User: Here are the starting sequences of an antibody Fv and its target, an iron-containing alcohol dehydrogenase from Clostridium butyricum, possibly just one domain of it.

Target: MLQQVEIKKLSNHTKNLGKSIFIVASPNGIKRTQSVIEESFYDTEKKLVFEAFNGECSKKEIDRLRQNLRENVCDIVIGIGGGKIFDTVKAVAYYEGIPVVR

Starting Fv: VH: EVQLVESGGGLVQPGGSLRLSCAASGYTFKVGDIHWVRQAPGKGLEWIGGINPKKGKTIFSPKFKGRFTISADTSKNTAYLQMNSLRAEDTAVYYCARSLNTYSLIYWGQGTLVTVSS VL: DIQMTQSPSSLSASVGDRVTITCRASSSSPSSYYHWYQQKPGKAPKLLIYSASLLQSGVPSRFSGSRSGTDFTLTISSLQPEDFATYYCQQSDFDTKPYTFGQGTKVEIK

This is the structural model for those sequences.
Amino acid sequence: MLQQVEIKKLSNHTKNLGKSIFIVASPNGIKRTQSVIEESFYDTEKKLVFEAFNGECSKKEIDRLRQNLRENVCDIVIGIGGGKIFDTVKAVAYYEGIPVVR
Amino acid sequence: EVQLVESGGGLVQPGGSLRLSCAASGYTFKVGDIHWVRQAPGKGLEWIGGINPKKGKTIFSPKFKGRFTISADTSKNTAYLQMNSLRAEDTAVYYCARSLNTYSLIYWGQGTLVTVSS
Amino acid sequence: DIQMTQSPSSLSASVGDRVTITCRASSSSPSSYYHWYQQKPGKAPKLLIYSASLLQSGVPSRFSGSRSGTDFTLTISSLQPEDFATYYCQQSDFDTKPYTFGQGTKVEIK
Repeated sequence: MLQQVEIKKLSNHTKNLGKSIFIVASPNGIKRTQSVIEESFYDTEKKLVFEAFNGECSKKEIDRLRQNLRENVCDIVIGIGGGKIFDTVKAVAYYEGIPVVR
Repeated sequence: EVQLVESGGGLVQPGGSLRLSCAASGYTFKVGDIHWVRQAPGKGLEWIGGINPKKGKTIFSPKFKGRFTISADTSKNTAYLQMNSLRAEDTAVYYCARSLNTYSLIYWGQGTLVTVSS
Repeated sequence: DIQMTQSPSSLSASVGDRVTITCRASSSSPSSYYHWYQQKPGKAPKLLIYSASLLQSGVPSRFSGSRSGTDFTLTISSLQPEDFATYYCQQSDFDTKPYTFGQGTKVEIK
């Protein structure tokens, strides 16, 4: 059973997973969580890349996110939000061969 | 709410020294880098340097290394810009700003004017 | 160190126009971020876009940013009276490299 990771503790749960972190959430999810996530990672030398989810788990959206992830050289994917986001980031992580955190 | 307030600006003669302060409130001071950015009248933004207040580590633009130093006092929630050997071209508004792990300058002070003139 | 070259230096536009400002980084780095700021006379700069394409909280949706390699674009889809300002792109680095600003683009009333 994958449990939802507490946002304030994200740096602990990703400590050994990678250096460049791709974070996918709805636009409102990003607004709600960004400062807490950034504070969690302060002084860790991790790169954070936030990307807004367009609302649909589609091949087009998965491909868009994969391209953005590659341009930013991310090696971990984090999904924040509901089931559509989690399904999308799981697919992105699967195709890129990298870890996913929920 | 996060607030940054610069102080210590004023008129100073060429060759003089001045210390600017950036007083921070509304957040845990050790969480977030403090940066100094200046803007000469009618000119663009120029990054001077920054400090990690938790570790005391500083990074400078090569242009300012040697004449300017940056420090922080975590007991006072304040960062400082020490400017030495001032020249007329150092006349500018000096801002402090805070960054986190998207490395953008999210929060800015209102700036303090430094005028270097005889 | 990465230099940011901004174009154009200034432009004149009317309310309702689509405005595009570009910025080019002198090199690519996996440790770099790219941001856009707005500055009005007598005020501190304000973050508009971070990480090339993400809209900062409280910024109207008519602002957007995009990236293609080392080329970065700020677009205002329909210019409003409050958008007449100077815009700066900026590169930041999470490694030990200096931060750098573009020289700015002044958007003026036509």

Where does the antibody sit?

Expert: It covers a helical stretch of the target bearing Gln34, Glu38 and Glu39, a loop with Tyr42 and Asp43, and a strand running from Lys47 through Phe50. HC and LC mark the antibody's heavy and light chains, each numbered sequentially. All structures and binding outcomes here are computed, not measured.

User: Would you expect HC Lys57Glu to loosen this binder's hold on the target?

Expert: No, the predicted hold is about the same. Lys57, in CDR-H2, has no steady contact with the target, which may be why reversing its charge matters little. The variant's pose is uncertain, though, and the starting design remains the running best.

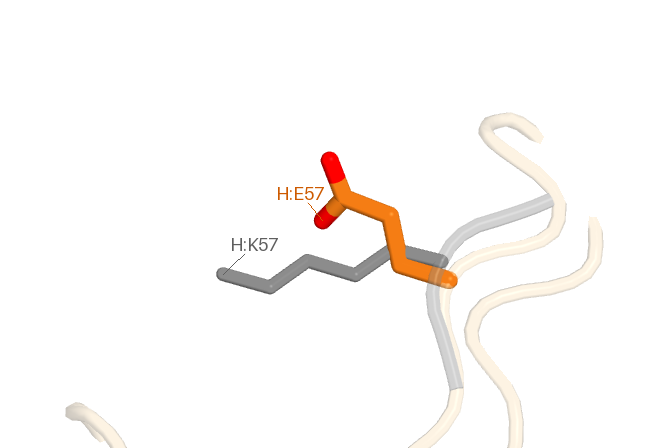
HC Lys57Glu, with no target residue near enough to draw; close-ups show old side chains in gray, new ones in orange and target residues in blue. Throughout, dashed lines are the polar contacts of just the one model drawn; a bond that most other predictions lack is treated as absent in the text.

User: Should I expect HC Gly32Met with LC Tyr33Trp to boost binding?

Expert: No, expect a decline. HC Gly32, in CDR-H1, only grazes target Tyr42. LC Tyr33, in CDR-L1, rests against target Lys47 and Leu48 and hydrogen-bonds to the Leu48 backbone. Both swaps add bulk, and tryptophan lacks tyrosine's hydroxyl. Either could be responsible, and the variant has no reliable pose to consult.

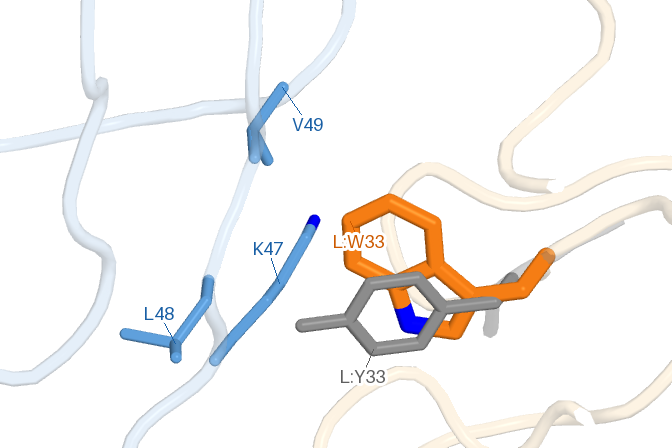
LC Tyr33Trp beside target Lys47, Leu48 and Val49.

User: If HC Asp33Met were the only difference from the running best, would binding remain the same?

Expert: No, it is predicted to decrease. Asp33, in CDR-H1, lies against target Tyr42 and hydrogen-bonds to it. Methionine's placement is unresolved, but a long, nonpolar side chain is probably a poor substitute for a compact carboxylate that accepts hydrogen bonds.

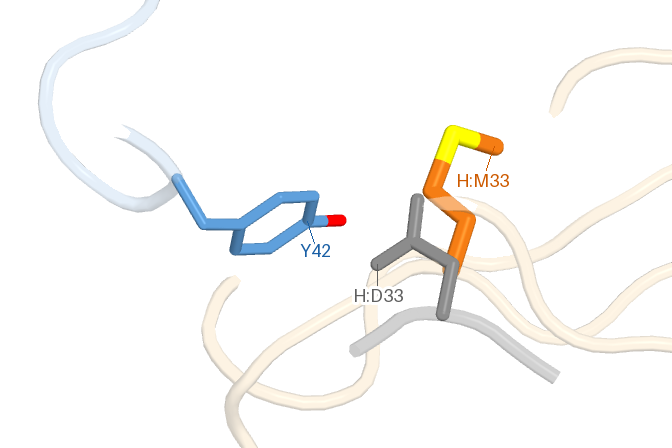
HC Asp33Met beside target Tyr42.

User: Would you expect HC Gly32Tyr to loosen the hold?

Expert: Yes, it loosens in the prediction. The swap puts an aromatic ring where glycine just brushes target Tyr42. No dependable pose emerges, so I can only infer that the loop needs glycine's small size or its backbone freedom.

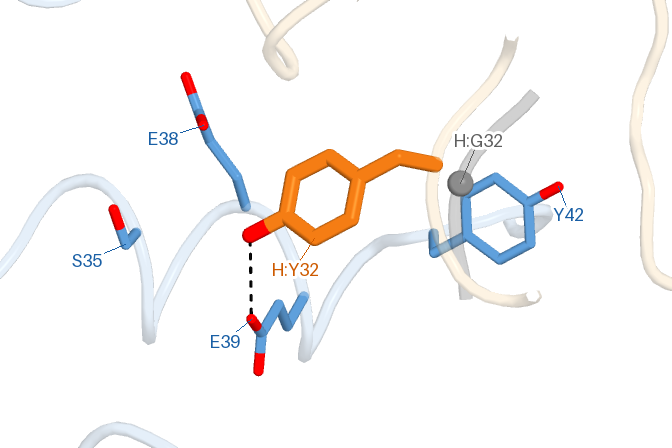
HC Gly32Tyr with target Ser35, Glu38, Glu39 and Tyr42.

User: Should I expect HC Asp33Pro to boost binding?

Expert: No, a decline is predicted. Proline cannot reproduce aspartate's side-chain hydrogen bond to target Tyr42, and it constrains the backbone. Its own contacts are uncertain, but losing that polar partner would explain both this result and the methionine one.

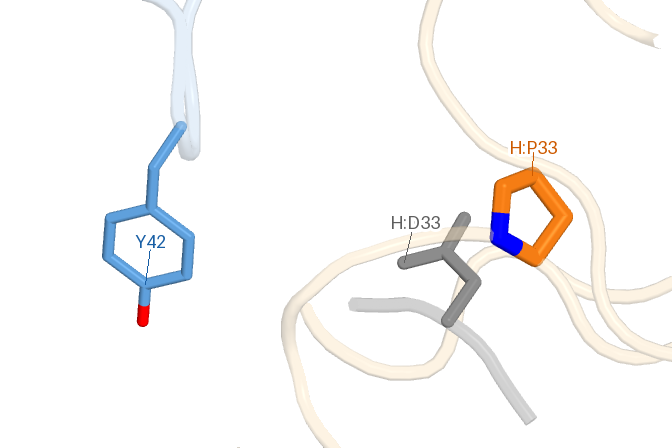
HC Asp33Pro next to target Tyr42.

User: If HC Asn52Ser were the only change, would binding remain the same?

Expert: No, modelled binding decreases. Asn52, in CDR-H2, hydrogen-bonds to target Tyr42 and Asp43, a job suited to an amide that can both donate and accept. Serine is polar too, but may be too short to link them. The variant cannot be placed well enough to check.

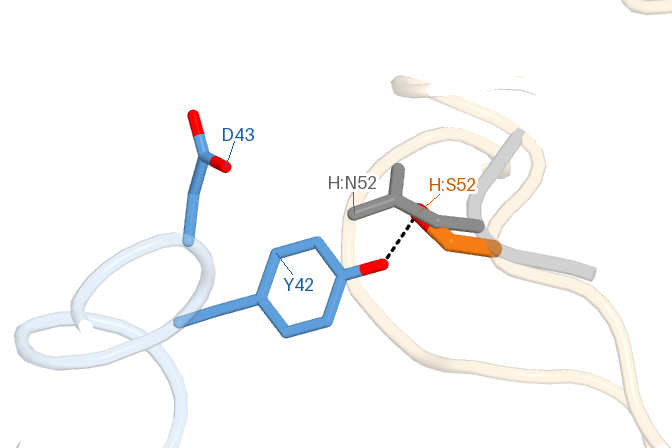
HC Asn52Ser with target Tyr42 and Asp43.

User: Would you expect HC Asn52Tyr to loosen the hold?

Expert: Yes, the computed hold is weaker. Tyrosine carries its hydroxyl at the far end of a rigid ring, well beyond where asparagine meets target Tyr42 and Asp43. The new pose is doubtful, but taken with serine, this suggests the polar group needs a particular reach and geometry.

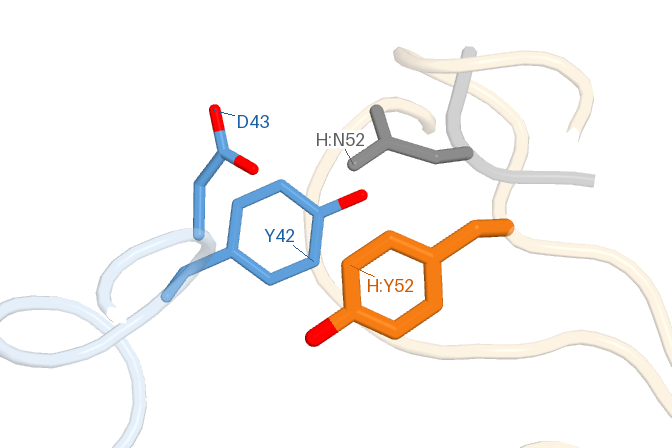
HC Asn52Tyr with target Tyr42 and Asp43.

User: Should I expect HC Gly32Trp to boost binding?

Expert: No, expect weaker binding. Glycine's light touch on target Tyr42 gives way to no trustworthy arrangement. Tyrosine and tryptophan each lower predicted binding here on their own, so a sparse contact need not mean there is room to fill.

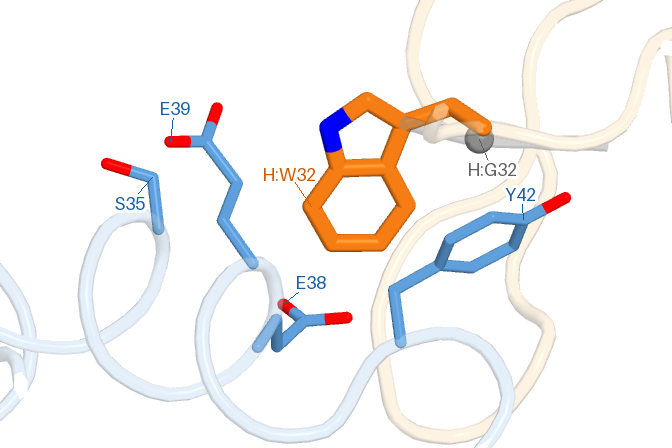
HC Gly32Trp laid onto the earlier design's pose, with target Ser35, Glu38, Glu39 and Tyr42.

User: If HC Asp33Asn and LC Tyr50Leu were the only differences, would binding remain the same?

Expert: No, it is expected to decrease. Asparagine keeps the shape of HC Asp33 but removes the charge beside target Tyr42. LC Tyr50, a framework residue, leans on target Gln34 and hydrogen-bonds to it, and leucine's side chain cannot form that bond. With both swaps together and the pose unsettled, neither can be singled out.

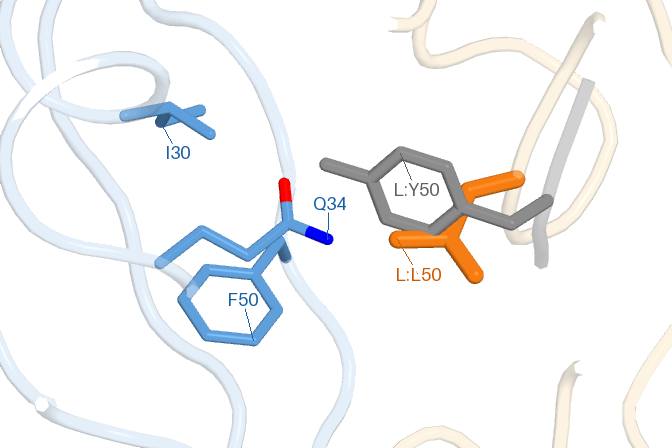
LC Tyr50Leu with target Ile30, Gln34 and Phe50.

User: Would you expect HC Asn52Trp to loosen the hold?

Expert: Yes, a looser hold is predicted, again without a clear pose. Tryptophan's bulky ring system is unlikely to mimic the amide's bonds to target Tyr42 and Asp43. Since smaller and larger replacements both fall behind, I infer that asparagine's specific fit is what counts.

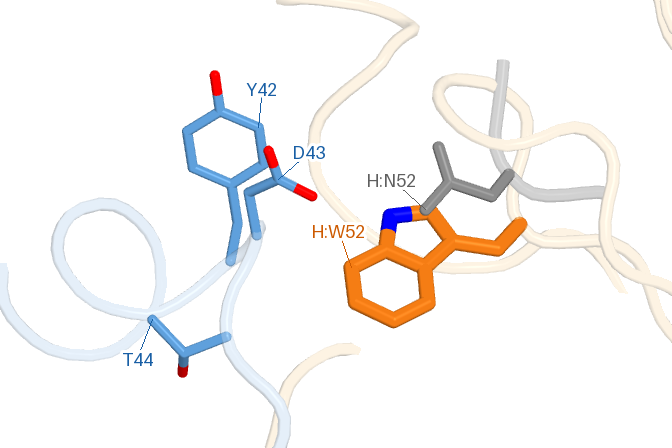
HC Asn52Trp with target Tyr42, Asp43 and Thr44.

User: Should I expect HC Leu100Thr to boost binding?

Expert: No, the prediction is a decline. Leu100, in CDR-H3, nestles against target Glu38 and Glu39. Glutamates have nonpolar carbons beneath their charged tips, and the shorter, more polar threonine may cover these less well. Where it actually settles is unclear.

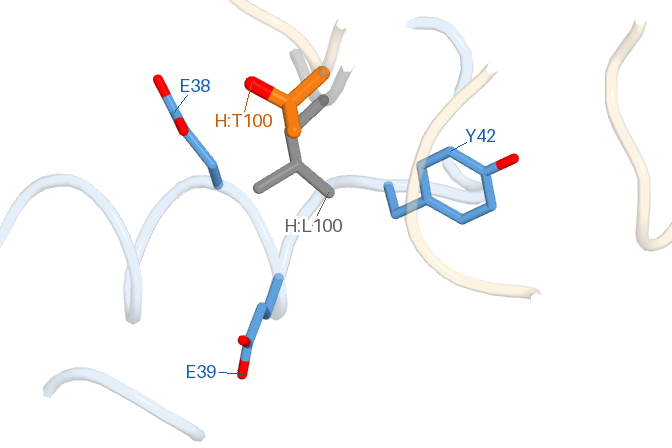
HC Leu100Thr with target Glu38, Glu39 and Tyr42.

User: If HC Lys54Gln and HC Arg98Thr were the only differences, would binding remain the same?

Expert: No, computed binding falls. Lys54, in CDR-H2, forms a salt bridge with target Asp43, and Arg98, in CDR-H3, forms one with target Glu39. Neutral replacements give up that charge pairing against an acidic surface. This is a plausible cause, but there is no firm pose, and neither swap is tested alone.

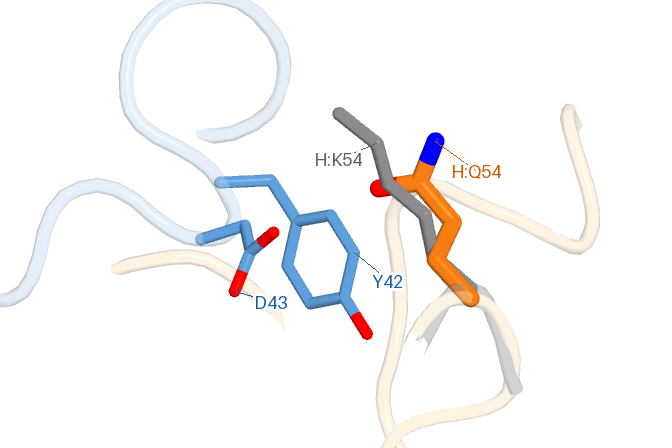
HC Lys54Gln laid onto the earlier design's pose, with target Tyr42 and Asp43.

User: Would you expect HC Thr102Val with LC Tyr50Thr to loosen the hold?

Expert: No, the predicted hold tightens, and this pair becomes the running best. In CDR-H3, Val102 loses threonine's side-chain hydrogen bond to target Glu38 but keeps the backbone one, and it still sits against target Glu38 and Phe50. LC Thr50 gives up tyrosine's hydrogen bond to target Gln34 and now hardly reaches it.

Contacts also appear elsewhere: LC Leu54 meets target Ile30, and LC Phe94 meets target Glu45 and Lys46. Valine may suit the nonpolar ring of target Phe50, or the smaller LC residue may let the antibody settle differently. The trial cannot separate these possibilities.

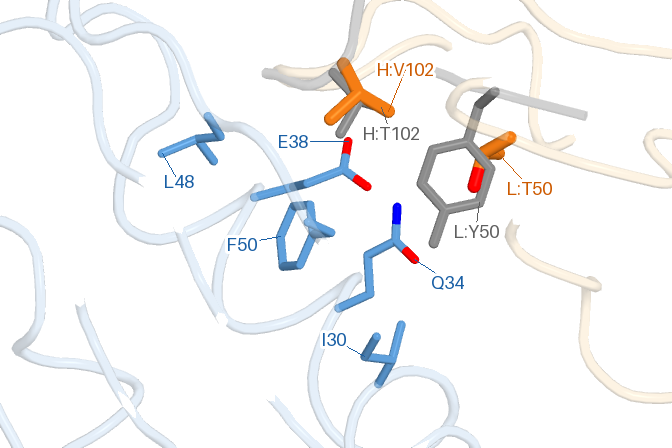
HC Thr102Val and LC Tyr50Thr with target Ile30, Gln34, Glu38, Leu48 and Phe50.

User: Should I expect LC Ser92Gly to boost binding?

Expert: Yes, a boost is predicted, and the swap joins the previous pair in the running best. Neither serine nor glycine at this CDR-L3 position touches the target steadily, so contacts do not explain the gain. An effect on the loop's shape is possible, but speculative.

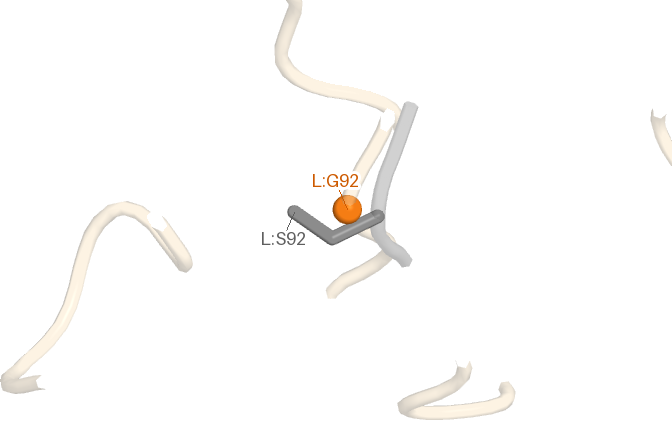
LC Ser92Gly, with no target residue close enough to draw.

User: If HC Asn101Val were the only difference from the running best, would binding remain the same?

Expert: No, it is predicted to increase, so this swap is kept too. Asn101, in CDR-H3, lies against target Glu38, Phe41 and Leu48 and hydrogen-bonds to the backbone of target Phe41 and Tyr42. Valine loses those bonds and the Phe41 contact. It retains its own backbone hydrogen bond to target Glu38 and fits against Glu38, Tyr42 and Leu48. A compact hydrophobic group probably suits these largely nonpolar surfaces better than an amide, which must shed water to be buried.

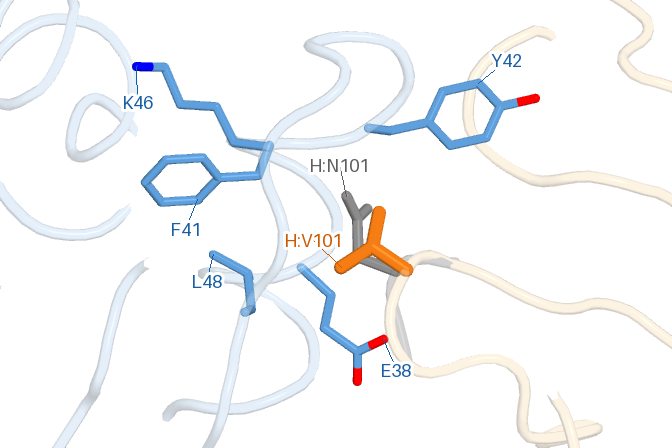
HC Asn101Val with target Glu38, Phe41, Tyr42, Lys46 and Leu48.

User: Which design comes out best overall?

Expert: The one carrying HC Asn101Val, HC Thr102Val, LC Tyr50Thr and LC Ser92Gly. Its predicted binding is far better than the starting design's, and its interface is modelled with confidence.

Final Fv: VH: EVQLVESGGGLVQPGGSLRLSCAASGYTFKVGDIHWVRQAPGKGLEWIGGINPKKGKTIFSPKFKGRFTISADTSKNTAYLQMNSLRAEDTAVYYCARSLVVYSLIYWGQGTLVTVSS VL: DIQMTQSPSSLSASVGDRVTITCRASSSSPSSYYHWYQQKPGKAPKLLITSASLLQSGVPSRFSGSRSGTDFTLTISSLQPEDFATYYCQQGDFDTKPYTFGQGTKVEIK

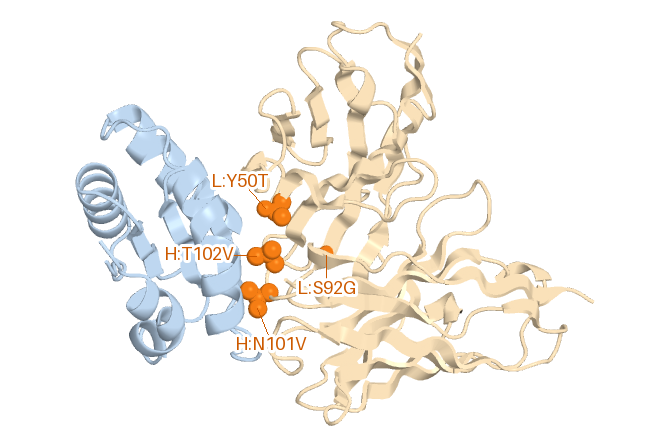
The whole final complex, with the target in pale blue, the binder in pale orange and side chains that differ from the start as orange spheres.

User: What does this target want from a binder?

Expert: Around target Tyr42 and Asp43, the predictions favor short, well-placed polar side chains, HC Asp33 and Asn52, with HC Val31 providing packing and HC Gly32 left small. Positive charges face the target's acids: HC Lys54 and Lys55 at Asp43, and HC Arg98 at Glu39.

In CDR-H3, they favor aliphatic side chains. HC Leu100, Val101 and Val102 cover target Glu38, Glu39, Tyr42, Leu48 and Phe50, while the backbone supplies hydrogen bonds to Glu38. LC Pro30 and Tyr33 hold the target strand at Lys47 and Leu48, LC Leu54 lies on target Ile30 and Phe50, and LC Phe94 covers target Glu45 through Lys47. Glycine is favored at LC 92, and threonine at LC 50, though the latter is supported only alongside HC Val102.

The predictions argue against bulky rings at HC 32, replacing HC Asp33 or Asn52, threonine at HC 100, and neutralizing HC Lys54 and Arg98 together. They also caution against keeping every hydrogen bond on principle: at HC 101, a small hydrophobic side chain is favored over a hydrogen-bonding one.